The target is the nickel uptake substrate-specific transmembrane region from Nitrincola, possibly a single domain of it.

Target sequence: MAPLTLKNLGCIGLLLTFTLNVNASEYWTGGIGLESRQEAPQKNTRFEFFDQSRAYIADIDFTITNSTGDTLIEGLATGPWLILELPDGLYTFTGTQRDTKTQRRHPFSVRQGQSQTHRIQY

Starting minibinder sequence: MREWVEVDLKDKKGNEIVIDIDSINDKKVLLKVFHKGKLVFKKEIEAEEVLRIVNKIIDEIDESN

Predicted complex (target, then binder):
């Protein structure tokens, strides 16, 4: 059917793209096992999550908010690593571990030309 | 229950900067900064000031060393 052509696919694609763009910019999560860690993208911001025994943990419901409080990225870190690319600026990471309901809030800055790893103990 | 965050980054010459942020209470943290493996800053500060002070220290490292 001609109405189901590129224009209709564009609307469906736009909705999918809009959903992906509205609440979640691209983020990567993983880091369980050597193969996953070797596949991790090289981006400017990495979070690693730990419990009090210094073991990796996962399943962190998170948001990244900017300095005016707008939520830019929202998702679930299913692995102990969360990797993002962010423009220069000031941000706040808020992450809640599903199993314990423990929430951590960590303000940070992104600087061009510098990669940062943020290790957060829950 | 002691909360911590550790941030690893590099100065403009590629040397290691490590920032340790240990919560004391809801309002105060112990901030430590290491540059090239050596402690260059250690102070109890207000939690709301952490980001501003960290950014100032990184700028000073890049400007003078």
């Amino acid at each position: 059917m001609a109405p189901l052509t590129l224009k209709n696919l564009g609307c469906i694609g736009l909705l999918l793209t809009f959903t992906l763009n509205v609440n979640a910019s691209e983020y990567w999560t993983g880091g369980i096992g050597l193969e996953s860690r070797q596949e991790a993208p090289q981006k400017n911001t990495r979070f690693e999550f730990f419990d009090q025994s210094r073991a990796y943990i996962a399943d962190i419901d998170f948001t990244i908010t900017n300095s005016t409080g707008d939520t830019l990225i929202e998702g679930l870190a299913t692995g102990p690593w969360l990797i993002l690319e962010l423009p220069d600026g000031l941000y706040t990471f808020t992450g809640t571990q599903r199993d314990t309901k423990t929430q951590r809030r960590h303000p940070f800055s992104v600087r061009q030309g510098q990669s940062q790893t943020h290790r957060i103990q829950y | 229950m002691r909360e911590w965050v550790e941030v690893d980054l590099k100065d403009k010459k590629g040397n290691e900067i490590v920032i340790d942020i240990d919560s004391i209470n809801d309002k105060k943290v112990l901030l430590k900064v290491f540059h090239k493996g050596k402690l260059v800053f250690k102070k109890e500060i207000e939690a709301e000031e952490v980001l501003r002070i960290v950014n100032k220290i990184i700028d000073e490292i890049d400007e003078s060393n």

All structures and binding outcomes here are computational estimates, and none has been measured.

What do the replacements E3R, W4G and D8E do to the starting binder? Its E3 and D8 form salt bridges with target R104 and R119, respectively, while W4 lies against target F50, R119 and Q121.

Predicted binding is greatly reduced, and no reliable bound arrangement emerges. Arginine may repel target R104, and glycine removes packing and may loosen the strand, but their effects cannot be separated.

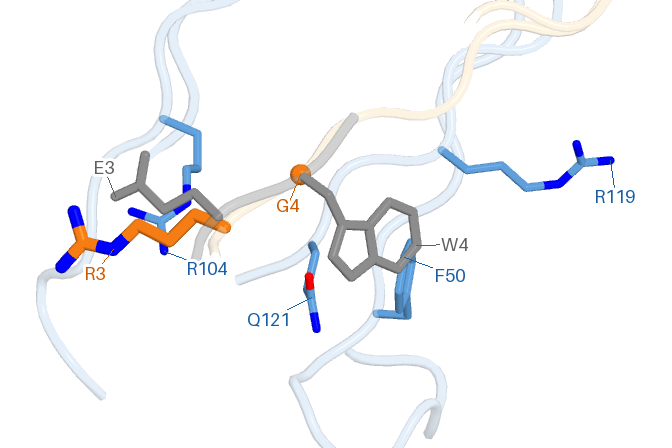
W4G and E3R are shown with target F50, R104, R119 and Q121, with old side chains gray, new ones orange and target residues blue. The close-ups each come from a single predicted structure, whose polar contacts are dashed; the discussion ignores those that don't recur across predictions.

How does the starting design respond to R2Y, K10R and I58A? R2 grazes target Q121, K10 makes a backbone hydrogen bond to target Q114, and I58, on the helix, rests against target R111.

Predicted binding is essentially unchanged, so the replacements are not kept. R10 pairs backbones with target S115, and A58 still meets target R111. Contacts gained and lost elsewhere may balance out.

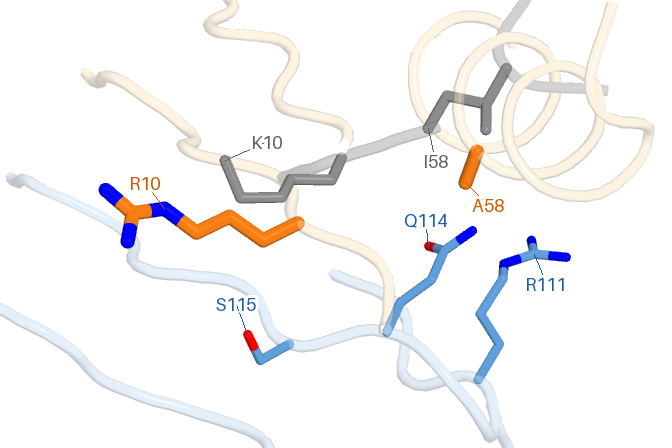
I58A and K10R appear beside target R111, Q114 and S115.

What follows from D8E, K10E and I21Y? D8 bonds to the backbone of target T117 and pairs with target R119, K10 bonds to target Q114, and I21, in the second strand, has no lasting target contact.

Predicted affinity falls sharply, and the binder's placement is uncertain. A longer acid at position 8 might fit target R119 poorly, or tyrosine might crowd the binder's own fold.

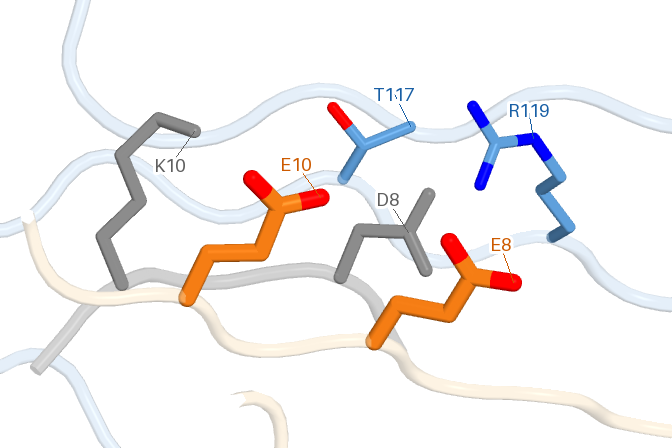
D8E and K10E are overlaid on the earlier design's pose near target T117 and R119.

What if the first strand takes E3R, L9N and K10R, where the original residues contact target R104, Q116 and Q114, respectively?

This combination is predicted to destabilize the complex severely, leaving no dependable structure. Since K10R is tolerated in an earlier design, the likelier causes are a positive charge facing target R104 and the loss of leucine's packing.

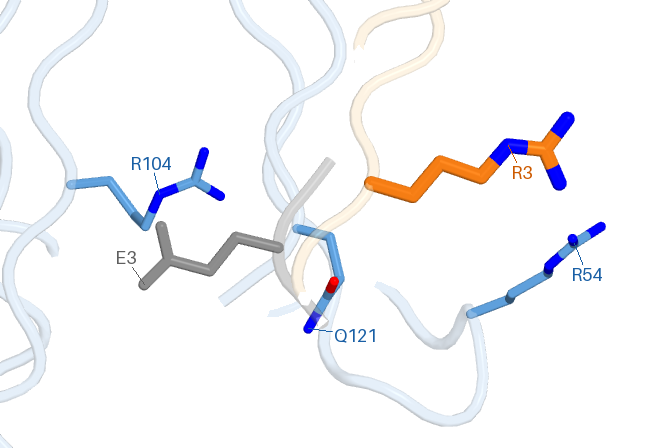
E3R is superimposed on the earlier design's pose with target R54, R104 and Q121.

How does a design with E3A, E6D and N55M fare? E3 and E6 form salt bridges with target R104 and R119, and N55, on the helix, hydrogen bonds to target S109 and R111.

Predicted binding is much reduced, with no trustworthy placement. Alanine cannot form a salt bridge, aspartate has less reach, and methionine lacks asparagine's polar amide, so any of them could contribute.

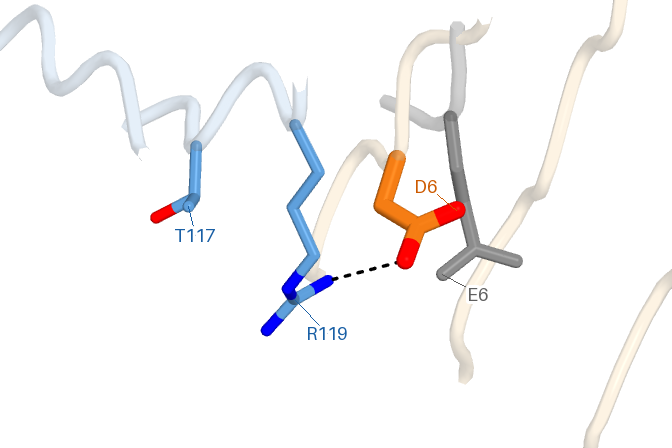
E6D is shown with target T117 and R119.

What is the effect of M1F, W4S and E6D? M1 has no regular partner, W4 covers target F50, R119 and Q121, and E6 holds target R119 through both backbone and side chain.

Predicted affinity falls steeply, and the contacts cannot be read reliably. Serine plausibly offers too little packing, and the shorter acid may also matter, since aspartate generally suits strands poorly.

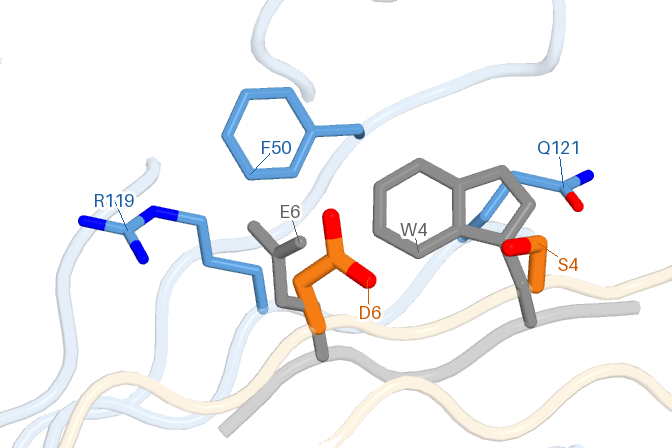
W4S and E6D are laid onto the earlier design's pose beside target F50, R119 and Q121.

What happens with E3T, E6Q and V7S? The two glutamates pair with target R104 and R119, and V7 sits against target H118.

The complex is predicted to be strongly destabilized, and its geometry is unresolved. A likely reason is the removal of two negative charges facing arginines, perhaps compounded by the loss of valine's nonpolar surface.

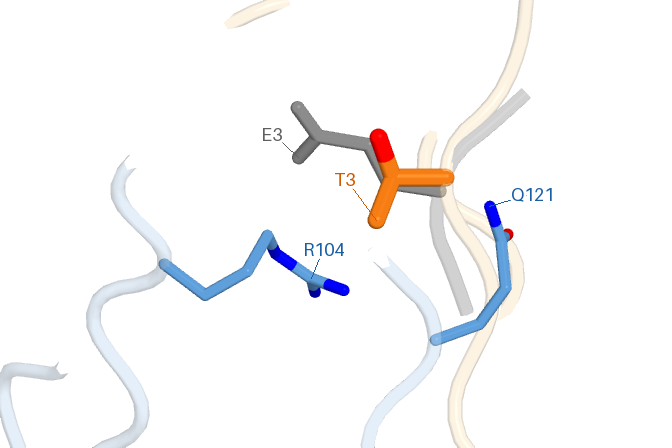
E3T is overlaid on the earlier design's pose with target R104 and Q121.

What do L51R, I58Q and D59W do on the helix? L51 nestles against target L90, P107, F108 and S109, while I58 leans on target R111 and D59 forms a salt bridge with it.

Predicted binding is heavily reduced, without a credible bound structure. Arginine probably suits the largely nonpolar patch poorly, and tryptophan cannot supply aspartate's charge.

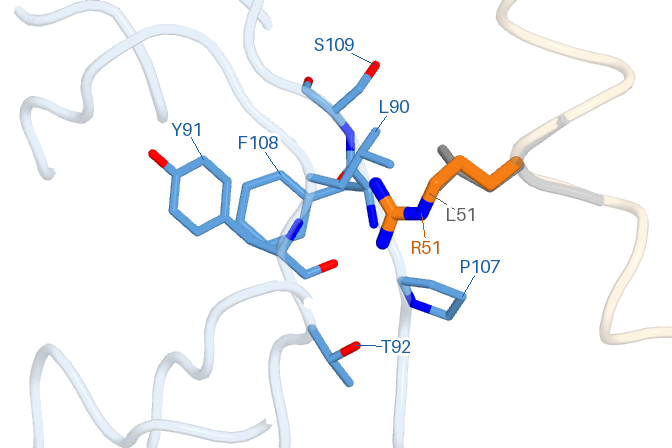
L51R is placed on the earlier design's pose among target L90, Y91, T92, P107, F108 and S109.

How do M1D, W4I and L9M compare with the starting design? M1 makes no steady contact, W4 lies against target F50, R119 and Q121, and L9 touches target Q116.

Predicted affinity rises, and this becomes the best design so far. D1 adds a salt bridge to target R104, and M9 reaches target Q114 as well as Q116. I4 gives up target F50 and R119 but keeps its packing and backbone pairing with target Q121. The added charge pair may help, and isoleucine may support the strand better than glycine or serine, though no replacement is tested alone.

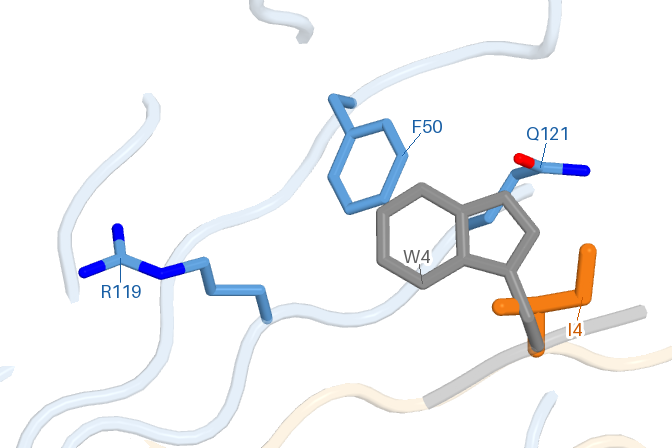
W4I appears with target F50, R119 and Q121.

What comes of adding A47S, I53T and I58V to that design? Of these helix residues, only I58 consistently touches the target, at R111.

Predicted binding is improved, and all three replacements are carried forward. V58 still rests on target R111, S47 and T53 have no steady partners, and binder V7 loses a contact with target Q116. The contacts do not explain the gain.

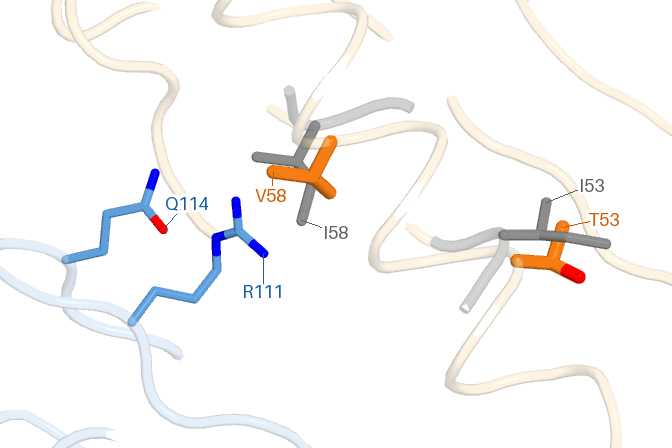
I58V and I53T are shown with target R111 and Q114.

What about D11P, I21V and N55K? D11 has no stable target contact, I21 brushes target H106, and N55 hydrogen bonds to target S109.

Predicted affinity falls far below that of the best design so far. The binder docks differently, with V21 pairing backbones with target R119 and Q121, and K55 lying on target L90 and S109. Proline may disturb the first strand, and lysine may be unwelcome near target R111.

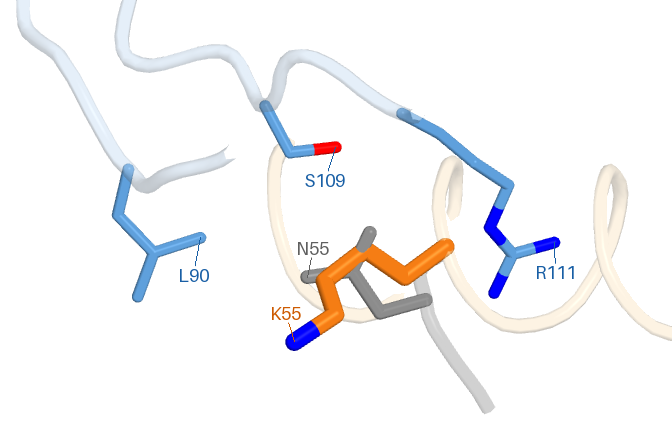
N55K is drawn with target L90, S109 and R111.

What results from restoring two starting residues, through D1M and M9L, alongside N55E? D1 pairs with target R104, M9 contacts target Q116, and N55 bonds to target S109.

These replacements are predicted to destabilize the complex greatly. M1 loses the salt bridge, although L9 touches target Q114 and Q116, and E55 bonds to target S109 and R111. The missing charge pair is a plausible cause, but a cost from E55 cannot be excluded.

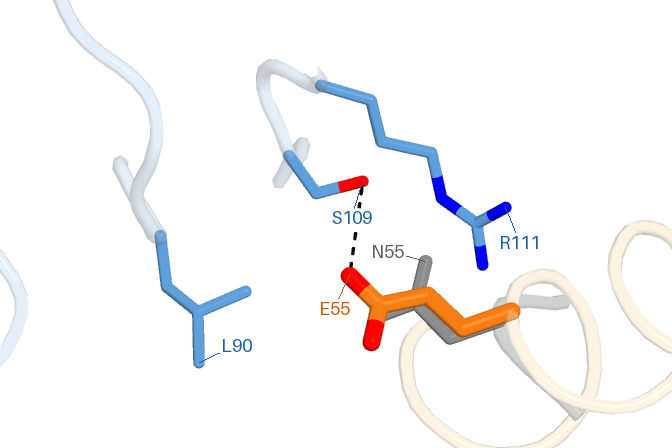
N55E appears beside target L90, S109 and R111.

How do L51F, N55F and D59E affect the complex? In the best design so far, L51 rests on target P107 and F108, N55 bonds to target S109, and D59 pairs with target R111.

Predicted binding is sharply reduced. F51 also reaches target L90 and S109, and F55 meets S109 without a hydrogen bond. E59 only skims target R111, which pairs with binder D62 instead. The extra aromatic surface apparently does not make up for the altered polar contacts.

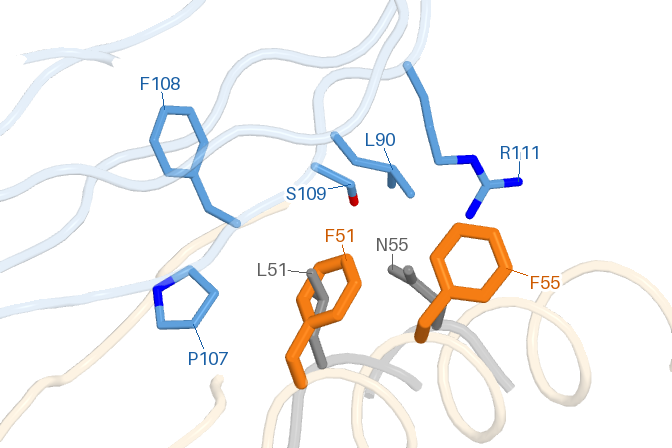
L51F and N55F are shown with target L90, P107, F108, S109 and R111.

What do K32E, K56E and N65Q do? The original residues sit in the third strand, the helix and the tail, and none is in steady contact with the target.

Together they are predicted to stabilize the complex, giving a new best design so far. The new residues also lack regular target partners, so direct contacts offer no explanation. A more negative binder may be better attracted to this arginine-rich site.

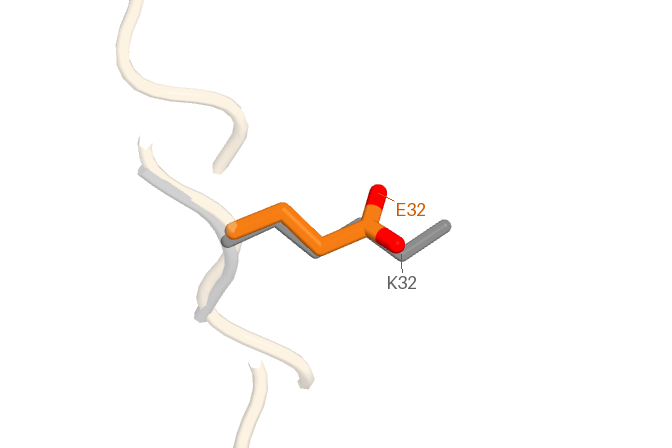
K32E is shown with no target residue close enough to draw.

How does that design respond to M9Q, V58Y and D62T? M9 lies against target Q116, V58 against target R111, and D62 lightly touches target R111 and Q114.

Predicted affinity stays about level, and the replacements are not kept. Q9 hydrogen bonds to target Q116 and Y58 to target Q114. These gains may be offset as E6 loses its salt bridge to target R119, and K10 and N55 lose hydrogen bonds to target Q114 and R111.

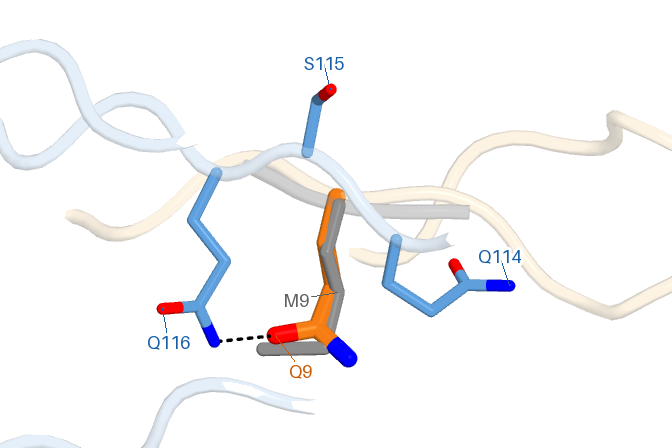
M9Q is drawn beside target Q114, S115 and Q116.

What if the replacements are instead D8T, L51F and V58R? D8 engages target T117 and R119, L51 covers target P107 and F108, and V58 contacts target R111.

A large fall in predicted affinity follows. T8 keeps the backbone pairing but trades its salt bridge with target R119 for a hydrogen bond, and F51 again spreads onto target L90 and S109. R58 bonds to target S109 and Q114, yet brings positive charge close to target R111. Poorer charge matching probably contributes, as may phenylalanine's bulk.

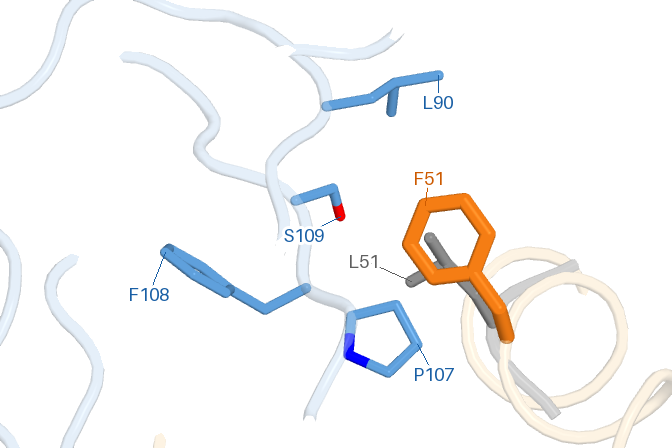
L51F appears with target L90, P107, F108 and S109.

How does a design with K10R, L51F and D59N fare? K10 has a backbone hydrogen bond to target Q114, L51 sits on target P107 and F108, and D59 forms a salt bridge with target R111.

Predicted binding is reduced. R10 keeps the backbone bond and F51 widens its contact as before, but N59 offers target R111 only a hydrogen bond, and binder N55 loses its bond to that arginine. A looser hold on target R111 may be responsible, although every design containing F51 also loses ground.

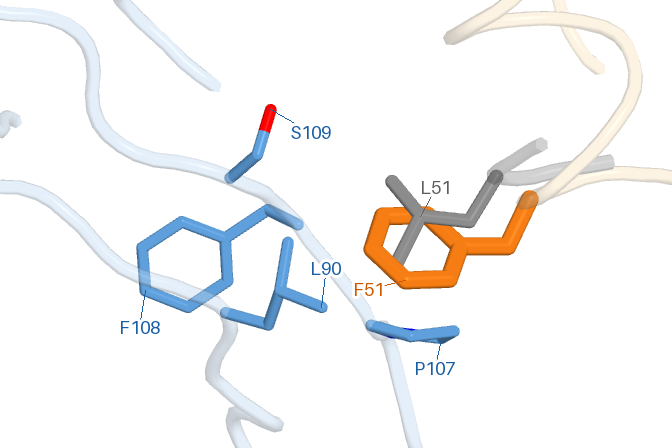
L51F is shown against target L90, P107, F108 and S109.

The best design overall carries M1D, W4I, L9M, K32E, A47S, I53T, K56E, I58V and N65Q. Its predicted binding is greatly improved over the start, and its interface is modelled with confidence.

Final sequence: DREIVEVDMKDKKGNEIVIDIDSINDKKVLLEVFHKGKLVFKKEIESEEVLRTVNEIVDEIDESQ

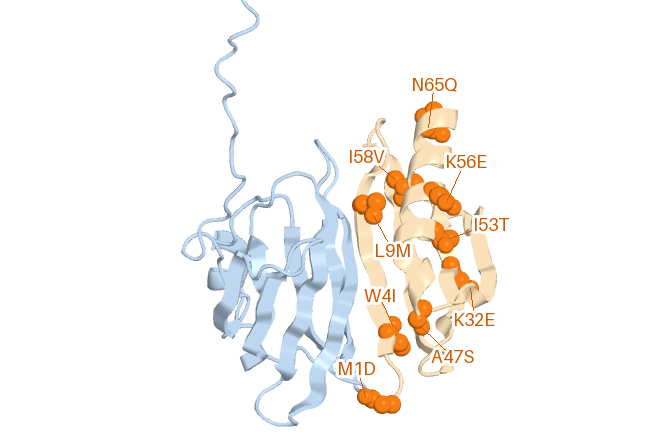
The whole final complex shows the target in pale blue, the binder in pale orange and side chains that differ from the start as orange spheres.

The predictions favor a binder strand whose positions 4, 6 and 8 pair backbones with target Q121, R119 and T117. Acids face the target's arginines: D1 and E3 at target R104, E6 and D8 at target R119, and D59 at target R111. Binder I4, V5, V7 and M9 supply nonpolar packing along the strand. On the helix, the preference is for leucine at 51 against target P107 and F108, asparagine at 55 for hydrogen bonds to target S109 and R111, and an uncharged residue such as valine at 58. Extra negative charge outside the interface may help.

Because the replacements come in groups, these individual preferences remain inferences. On that basis, the predictions argue against removing or resizing the interface acids, placing positive charges near the target's arginines, shrinking position 4 to glycine or serine, putting proline in the first strand, and enlarging positions 51 or 55.